Antibody variants against a phage DNA packaging protein

The antibody Fv described here covers a patch of helix and loop on a phage DNA packaging protein. The patch combines a glycine-containing helix end, the loop that follows it and the protein's charged C-terminal stretch.

Target sequence: MSILDGVKAYLRVDGNQEDEVIRTLIDTAKTFILQGTGVEVKETDAQSILCMHMIVGYWYENRNAVGQGAELPFTITAQLLQLETRGE

Starting design: VH: QVQLVQSGAEVKKPGSSVKVSCKASGGSFSDHGYHWVRQAPGQGLEWMGGIILAFDRIDYNQRFKGRVTITADESTSTAYMELSSLRSEDTAVYYCARVMSDKNLLSPLAYWGQGTLVTVSS VL: DIVMTQTPLSLSVTPGQPASISCRSSQSLLRILGRNSLHWYLQKPGQSPQLLIYFASRRFSGVPDRFSGSGSGTDFTLKISRVEAEDVGVYYCMQSLQLPLTFGQGTKLEIK

Co-folded model of the target and the binder:
């Protein structure tokens, strides 16, 4: 299952009409996570995938918030802090 | 306790290669980043590269442009750095260091090996 | 590459007196979740570097509380409230915001 397919399943999106928008959201979320936590999103790192899904899901429903860390819900920022500090 | 034990000092001729080992204990080997940092006599610290084995991720400082090869062996919990085409300017102490955080190369270098002196002389 | 600049490069301190070391980066080290990717190391004579302070202000395990770090963005300070003989060596700041990891030039601390 590709990252795109996994995100589409998470969003409950059928068909391919929104693939380009969703790919852009995926790429933006990966960059956001890397810049915010230093963690690179990897398919073999379930915690990083969860954070990416949560961010893409939020931005998919709230297009005016894309790229805006200050507007993320506390539940998402809490997961990002857990991702950043694991093993400390 | 996290411990990093490096191989012994080496004396090399210009144009040859050196391979320094760093045996880690006290944690999951493949989930952590291992970095190599060198220090020429009387000089500061210079980052050479790093590896996270679990992600098959290796990054090099471009200043070394293909002269550095970093590898790791999970079965022996040992990281390696090989520097080729040695020059007198490569005379330095070579350190390995393990990051603090899991699965993150951009983490503080919390644990350091004892260092390996490599002397390059004609 | 992020350039790290330390001042002073050398410091001579009477035992029991405070010391302060500055580190400046060529760009902000502040991550968007509020942590600064700036760390301090001490290299005692003949030894490997050892981590003192991570993410600007957190003391690593076993580090005495006379060491403290502060600052944000591009400007950071390491302070020693009362210098002891065991504190001699070279102090380095390092950024881990991006690769390559880069260090300051070092500050040599000596006892008068």

All structures and binding effects are computed estimates that have not been tested by experiment. Numbering runs sequentially along each chain and follows no antibody scheme. Each round modifies the best design so far and is compared with it, and swaps carry forward only where stated.

In round 1, the binding call for heavy-chain aspartate 102 to leucine, heavy-chain asparagine 104 to histidine and light-chain arginine 31 to glutamine is a large predicted loss. The original residues hydrogen-bond to the target backbone at Arg86, Thr37 and Gln35, respectively. The variant cannot be placed reliably, so its contacts are unknown and no single swap takes the blame.

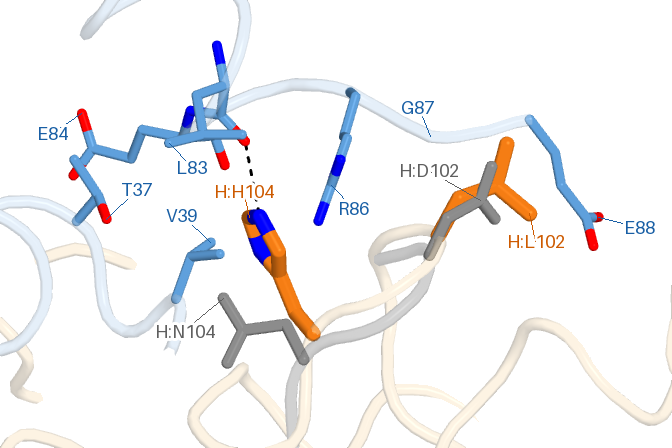
Heavy-chain Leu102 and His104 near target Thr37, Val39 and Arg86, with old side chains gray, new ones orange and target residues blue. These views use one predicted model apiece and draw its polar contacts as dashes; the text counts only contacts that most of the models share.

Engineered together in round 2, heavy-chain serine 101 to lysine and light-chain isoleucine 32 to leucine greatly loosen predicted binding. Ser101 only grazes target Glu84, Arg86 and Glu88, while Ile32 rests on target Phe32 and Gly36. A long, positive lysine may sit badly beside the target's arginine, but there is no dependable model to check.

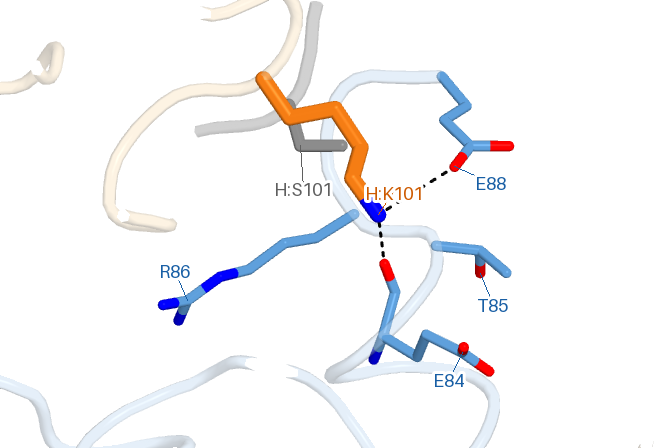
Heavy-chain serine 101 to lysine, beside target Glu84, Arg86 and Glu88.

Swap heavy-chain phenylalanine 55 to tryptophan and methionine 100 to asparagine, as round 3 does, and the antibody ends up a weaker predicted binder. Phe55 lies against target Lys42 and Asp45, and Met100 against target Glu88. The larger ring or the shorter, polar asparagine could disturb that packing, though the new arrangement is uncertain.

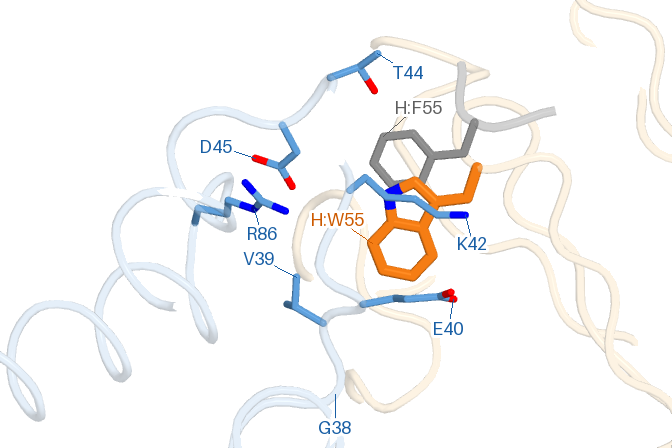
Heavy-chain phenylalanine 55 to tryptophan, near target Lys42 and Asp45.

For round 4, our calculations indicate that heavy-chain asparagine 104 to threonine with light-chain leucine 33 to arginine strongly disfavors complex formation. Asn104 bonds to the backbone of target Thr37, and Leu33 nestles against target Gly36 and Leu80. The new contacts are unresolved, but putting a charge on that nonpolar spot is plausibly costly.

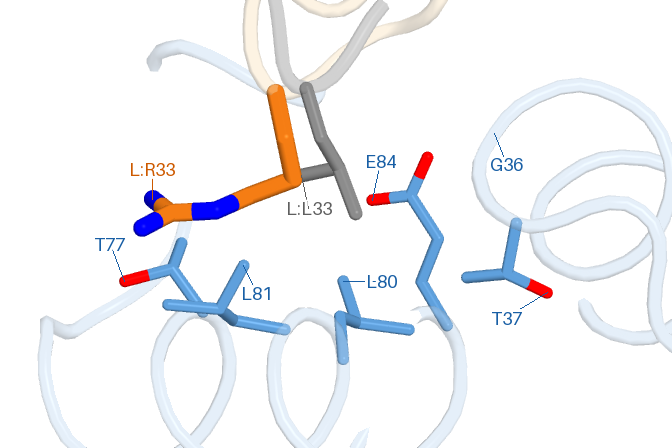
Light-chain leucine 33 to arginine, near target Gly36 and Leu80.

The round 5 call for light-chain leucine 33 to asparagine and tyrosine 54 to histidine is a predicted loss. Tyr54, a framework residue, hardly reaches target Glu88, so losing the leucine's hydrophobic contact with target Leu80 seems the likelier cause. No trustworthy structure is available to confirm this.

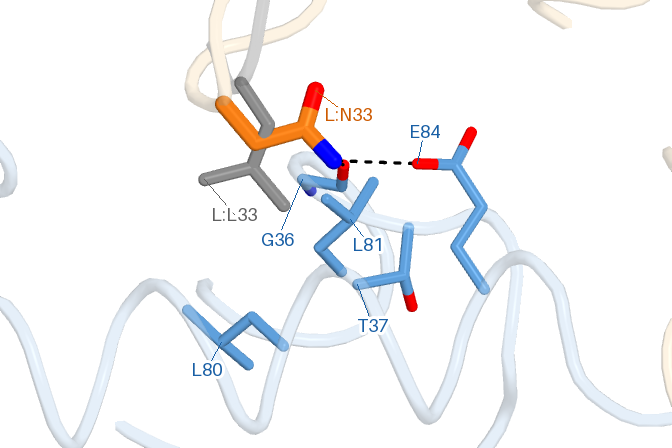
Light-chain leucine 33 to asparagine, with target Gly36, Leu80 and Leu81.

Built into the best design so far in round 6, heavy-chain arginine 57 to tyrosine and methionine 100 to phenylalanine sharply loosen modelled binding. Tyrosine cannot keep Arg57's salt bridge to target Glu40, and a rigid ring replaces the flexible methionine beside target Glu88. Either could matter, and the variant's placement is unclear.

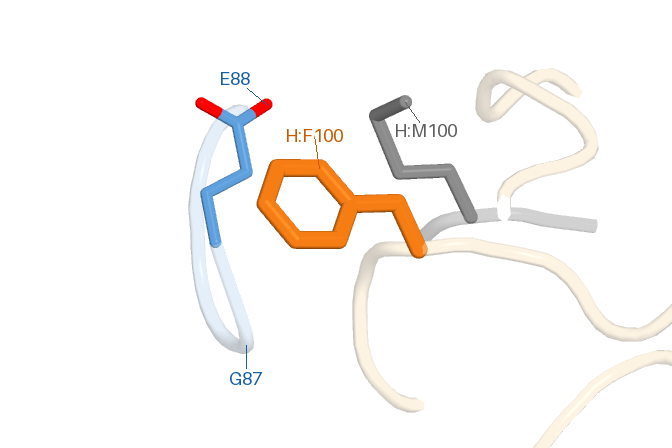
Heavy-chain methionine 100 to phenylalanine, beside target Gly87 and Glu88.

Swap heavy-chain serine 101 to asparagine and aspartate 102 to lysine in round 7, and the result is a stronger predicted binder. Where serine made only glancing contact, Asn101 hydrogen-bonds to target Glu88 and the backbone of target Arg86. Lys102 keeps the backbone-to-backbone bond with that arginine and extends its packing to target Gly87. The amide's new bonds may help, as may replacing a negative charge near the acidic C-terminus. Light-chain Arg35 loses its salt bridge to target Glu84, but both swaps carry forward.

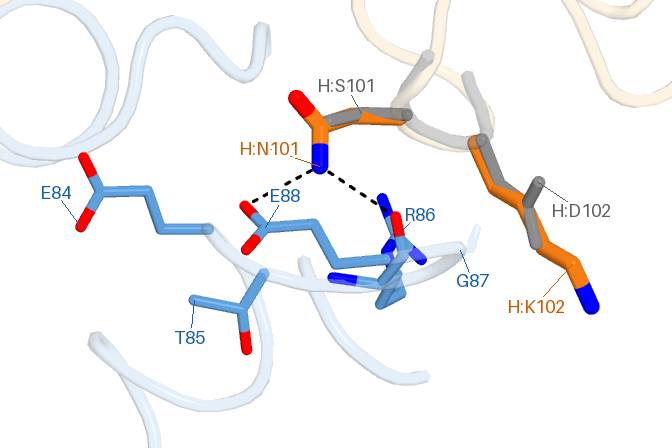
Heavy-chain serine 101 to asparagine and aspartate 102 to lysine, along target Glu84 through Glu88.

In round 8, the calculations indicate that light-chain arginine 31 to lysine disfavors the complex. In the best design so far, Arg31 lies against target Gly36 and Thr37, bonds to the latter's backbone and forms a salt bridge with target Glu84. Lysine keeps the bridge and the glycine contact but loses the threonine, and light-chain Arg35 loses its bridge to target Glu88. Charge alone appears insufficient: arginine's branched tip can serve several partners at once.

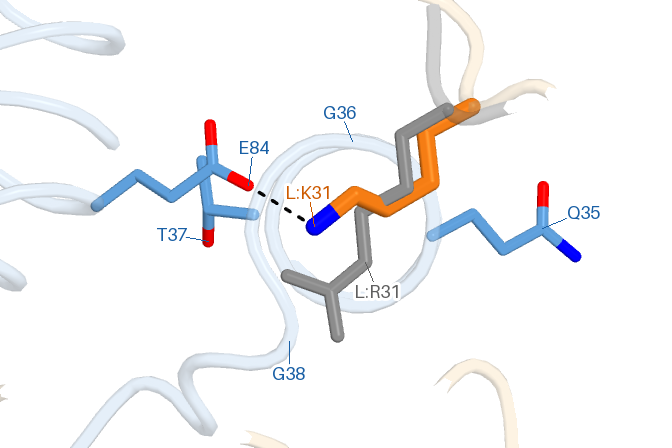
Light-chain arginine 31 to lysine, with target Gly36, Thr37 and Glu84.

The round 9 call for heavy-chain phenylalanine 55 to aspartate and leucine 106 to isoleucine is essentially no predicted change. Asp55 gives up target Asp45 but still touches target Lys42, adding a hydrogen bond to it through its own backbone. Ile106 covers target Gly38 as leucine did. Some packing lapses elsewhere, perhaps offsetting the new bond, and neither swap is kept.

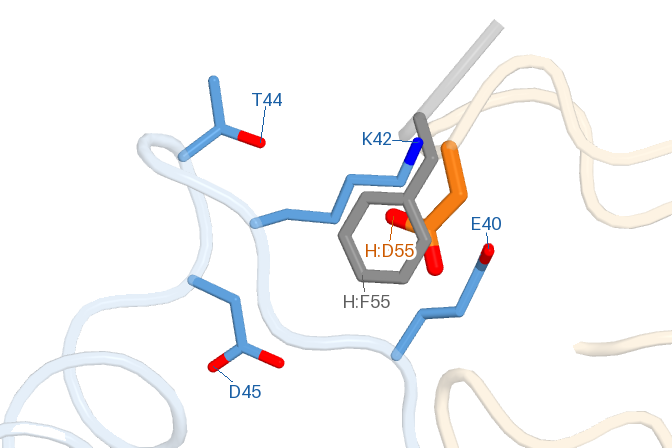
Heavy-chain phenylalanine 55 to aspartate, near target Lys42, Thr44 and Asp45.

Introduced alone in round 10, heavy-chain asparagine 101 to arginine greatly loosens predicted binding. It removes the amide that bonds to target Arg86 and Glu88, and no reliable complex emerges. Together with the lysine in round 2, this suggests that the site suits a compact polar group better than a long cation, despite the nearby glutamates.

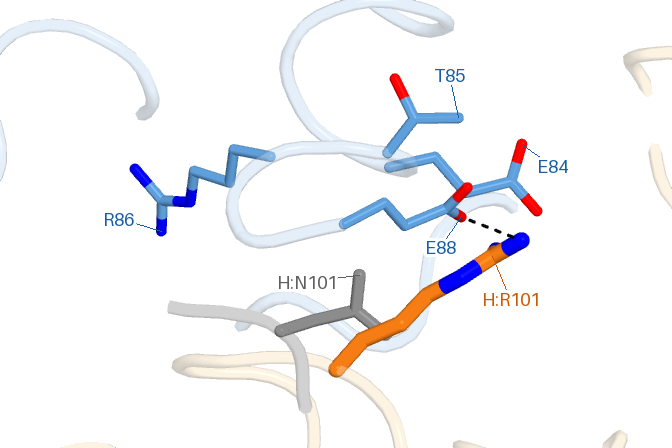
Heavy-chain asparagine 101 to arginine, beside target Glu84, Arg86 and Glu88.

Swap light-chain arginine 31 to tyrosine in round 11, and the antibody is expected to bind far more weakly. Its new contacts are uncertain, but a neutral ring cannot replace the salt bridge to target Glu84, which even lysine retained.

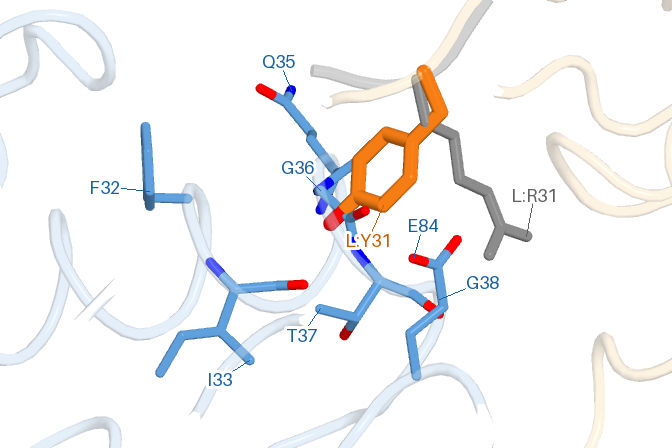
Light-chain arginine 31 to tyrosine, laid onto the earlier design's pose near target Thr37 and Glu84.

Our round 12 calculations indicate that heavy-chain asparagine 104 to threonine favors complex formation, and the swap is kept. Asparagine bonds to the backbone of target Thr37 and touches target Gly38 and Val39, whereas threonine bonds to the backbone of that glycine. Its short hydroxyl side chain may fit the loop better, though the contacts alone do not explain the gain. The same swap appeared in round 4, which points to light-chain Arg33 as the problem there, although the background also differed.

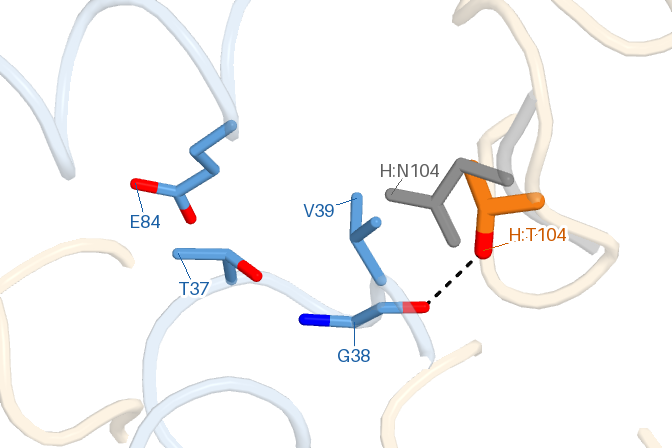
Heavy-chain asparagine 104 to threonine, against target Thr37, Gly38 and Val39.

In round 13, the call for light-chain leucine 33 to methionine and tyrosine 54 to arginine is a large predicted loss. Leu33 sits on target Gly36 and Leu80, and Tyr54 by now rests against target Glu88. Keeping one side chain hydrophobic and offering the glutamate a positive partner looks reasonable, and without a credible structure the loss remains unexplained.

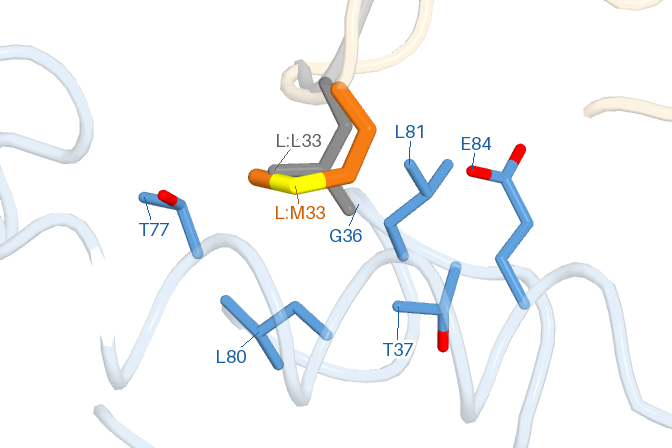
Light-chain leucine 33 to methionine, near target Gly36 and Leu80.

Engineered together in round 14, light-chain arginine 31 to threonine, arginine 35 to asparagine and arginine 58 to histidine severely loosen computed binding. Arg31 and Arg35 form salt bridges with target Glu84 and Glu88, respectively, while Arg58 only brushes the latter. Stripping away this charge pairing probably hurts, though the resulting interface is undetermined.

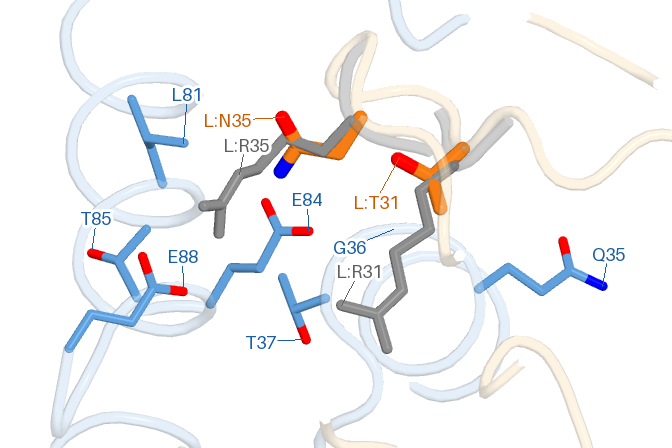
Light-chain Thr31 and Asn35 replacing arginines, laid onto the earlier design's pose near target Glu84 and Glu88.

Swap heavy-chain lysine 103 to tyrosine in round 15, and the design becomes a much weaker predicted binder. Lys103 lies against target Asp45 and Arg86, so tyrosine would relieve a close approach of two positive charges. Lysine's flexibility or its attraction to the aspartate may matter more, but where the ring would settle is unknown.

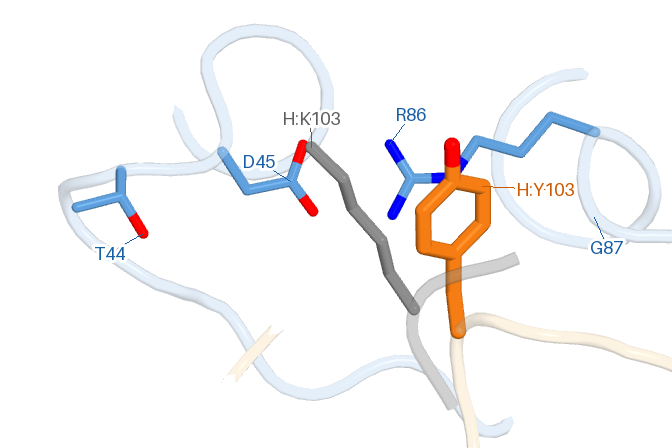
Heavy-chain lysine 103 to tyrosine, with target Asp45 and Arg86.

For round 16, the calculations indicate that light-chain arginine 31 to asparagine, leucine 33 to glutamate and tyrosine 54 to methionine strongly disfavor the complex. The swaps remove the salt bridge to target Glu84, put an acid where leucine met target Leu80 and take the ring from beside target Glu88. With no reliable model, these effects cannot be separated.

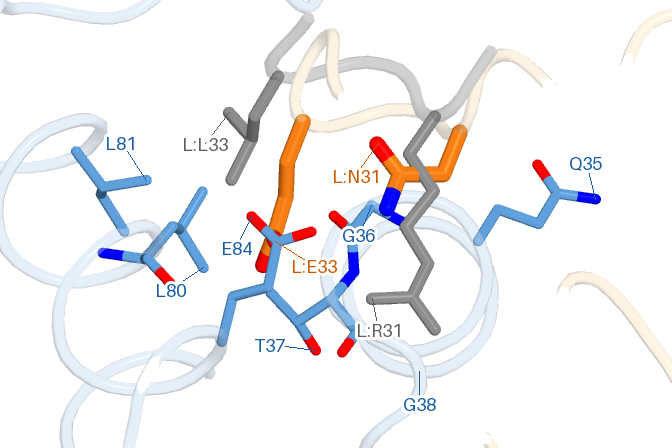
Light-chain Asn31 and Glu33, laid onto the earlier design's pose near target Gly36, Leu80 and Glu84.

The round 17 call for heavy-chain lysine 102 to tyrosine, heavy-chain threonine 104 to leucine and light-chain isoleucine 32 to leucine is a large predicted loss. Leu104 lacks the hydroxyl for bonding to target Gly38, and Tyr102 brings a bulky ring where lysine met target Arg86 and Gly87. Ile32's packing on target Phe32 and Gln35 may also shift, but the new geometry is too uncertain to tell.

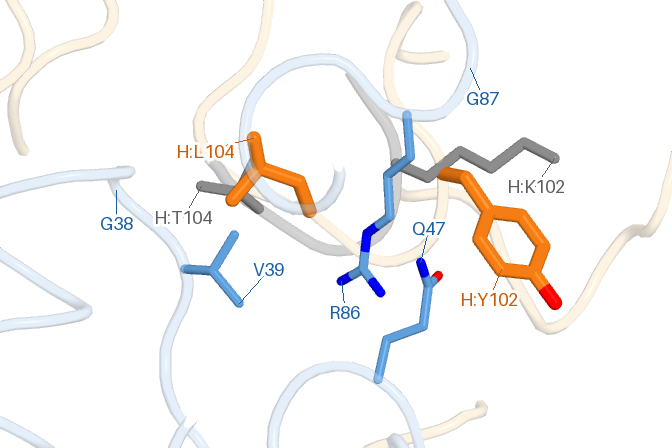
Heavy-chain lysine 102 to tyrosine and threonine 104 to leucine, near target Gly38 and Arg86.

Built in together in round 18, heavy-chain phenylalanine 55 to leucine, heavy-chain arginine 57 to serine and light-chain isoleucine 32 to leucine tighten predicted binding, and all are kept. Leu55 retains contact with target Lys42 and adds target Thr44. Ser57 makes no lasting contact, giving up the salt bridge to target Glu40 but also removing a positive charge near target Lys42. Leu32 still lies against target Phe32 and Gln35 and gains a backbone-to-backbone bond with the latter, while light-chain Tyr54 loses its packing on target Glu88. No swap can be credited alone, and Leu32 also appeared in two losing variants.

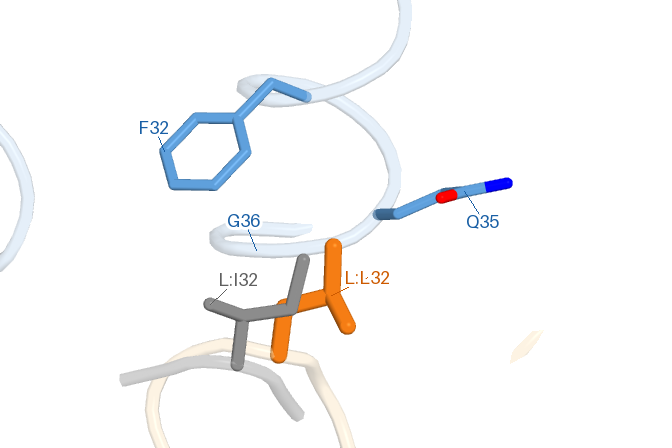
Light-chain isoleucine 32 to leucine, against target Phe32, Gln35 and Gly36.

The round 18 design is the best of the series, with far stronger predicted binding than the start. It carries heavy-chain Leu55, Ser57, Asn101, Lys102 and Thr104, and light-chain Leu32.

Final design: VH: QVQLVQSGAEVKKPGSSVKVSCKASGGSFSDHGYHWVRQAPGQGLEWMGGIILALDSIDYNQRFKGRVTITADESTSTAYMELSSLRSEDTAVYYCARVMNKKTLLSPLAYWGQGTLVTVSS VL: DIVMTQTPLSLSVTPGQPASISCRSSQSLLRLLGRNSLHWYLQKPGQSPQLLIYFASRRFSGVPDRFSGSGSGTDFTLKISRVEAEDVGVYYCMQSLQLPLTFGQGTKLEIK

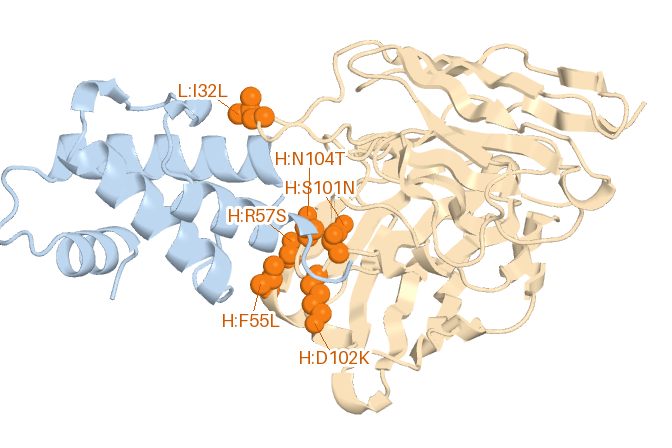
The final complex, with the target pale blue, the antibody pale orange and side chains that differ from the start as orange spheres.

The predictions favor a binder that hydrogen-bonds to this target's backbone and pairs with its C-terminal glutamates. In heavy-chain CDR3, that means a compact amide at 101 for target Arg86 and Glu88, a backbone bond from 102, lysine at 103 and a small hydroxyl side chain at 104 for target Gly38. Lysine at 102 is supported only in combination with Asn101. In light-chain CDR1, they favor arginine at 31, spanning target Thr37 and Glu84. Evidence from combined swaps also supports light-chain Leu33 against target Leu80, and light-chain Arg35 and heavy-chain Met100 at target Glu88. An aliphatic residue at light-chain 32 covers target Phe32, while heavy-chain 55 tolerates more varied chemistry.

The predictions argue against long cations at heavy-chain 101, tyrosine at heavy-chain 103 and replacing light-chain Arg31, even with lysine. Less certainly, because these swaps never came alone, they disfavor bulky residues at heavy-chain 104 and departures from leucine at light-chain 33.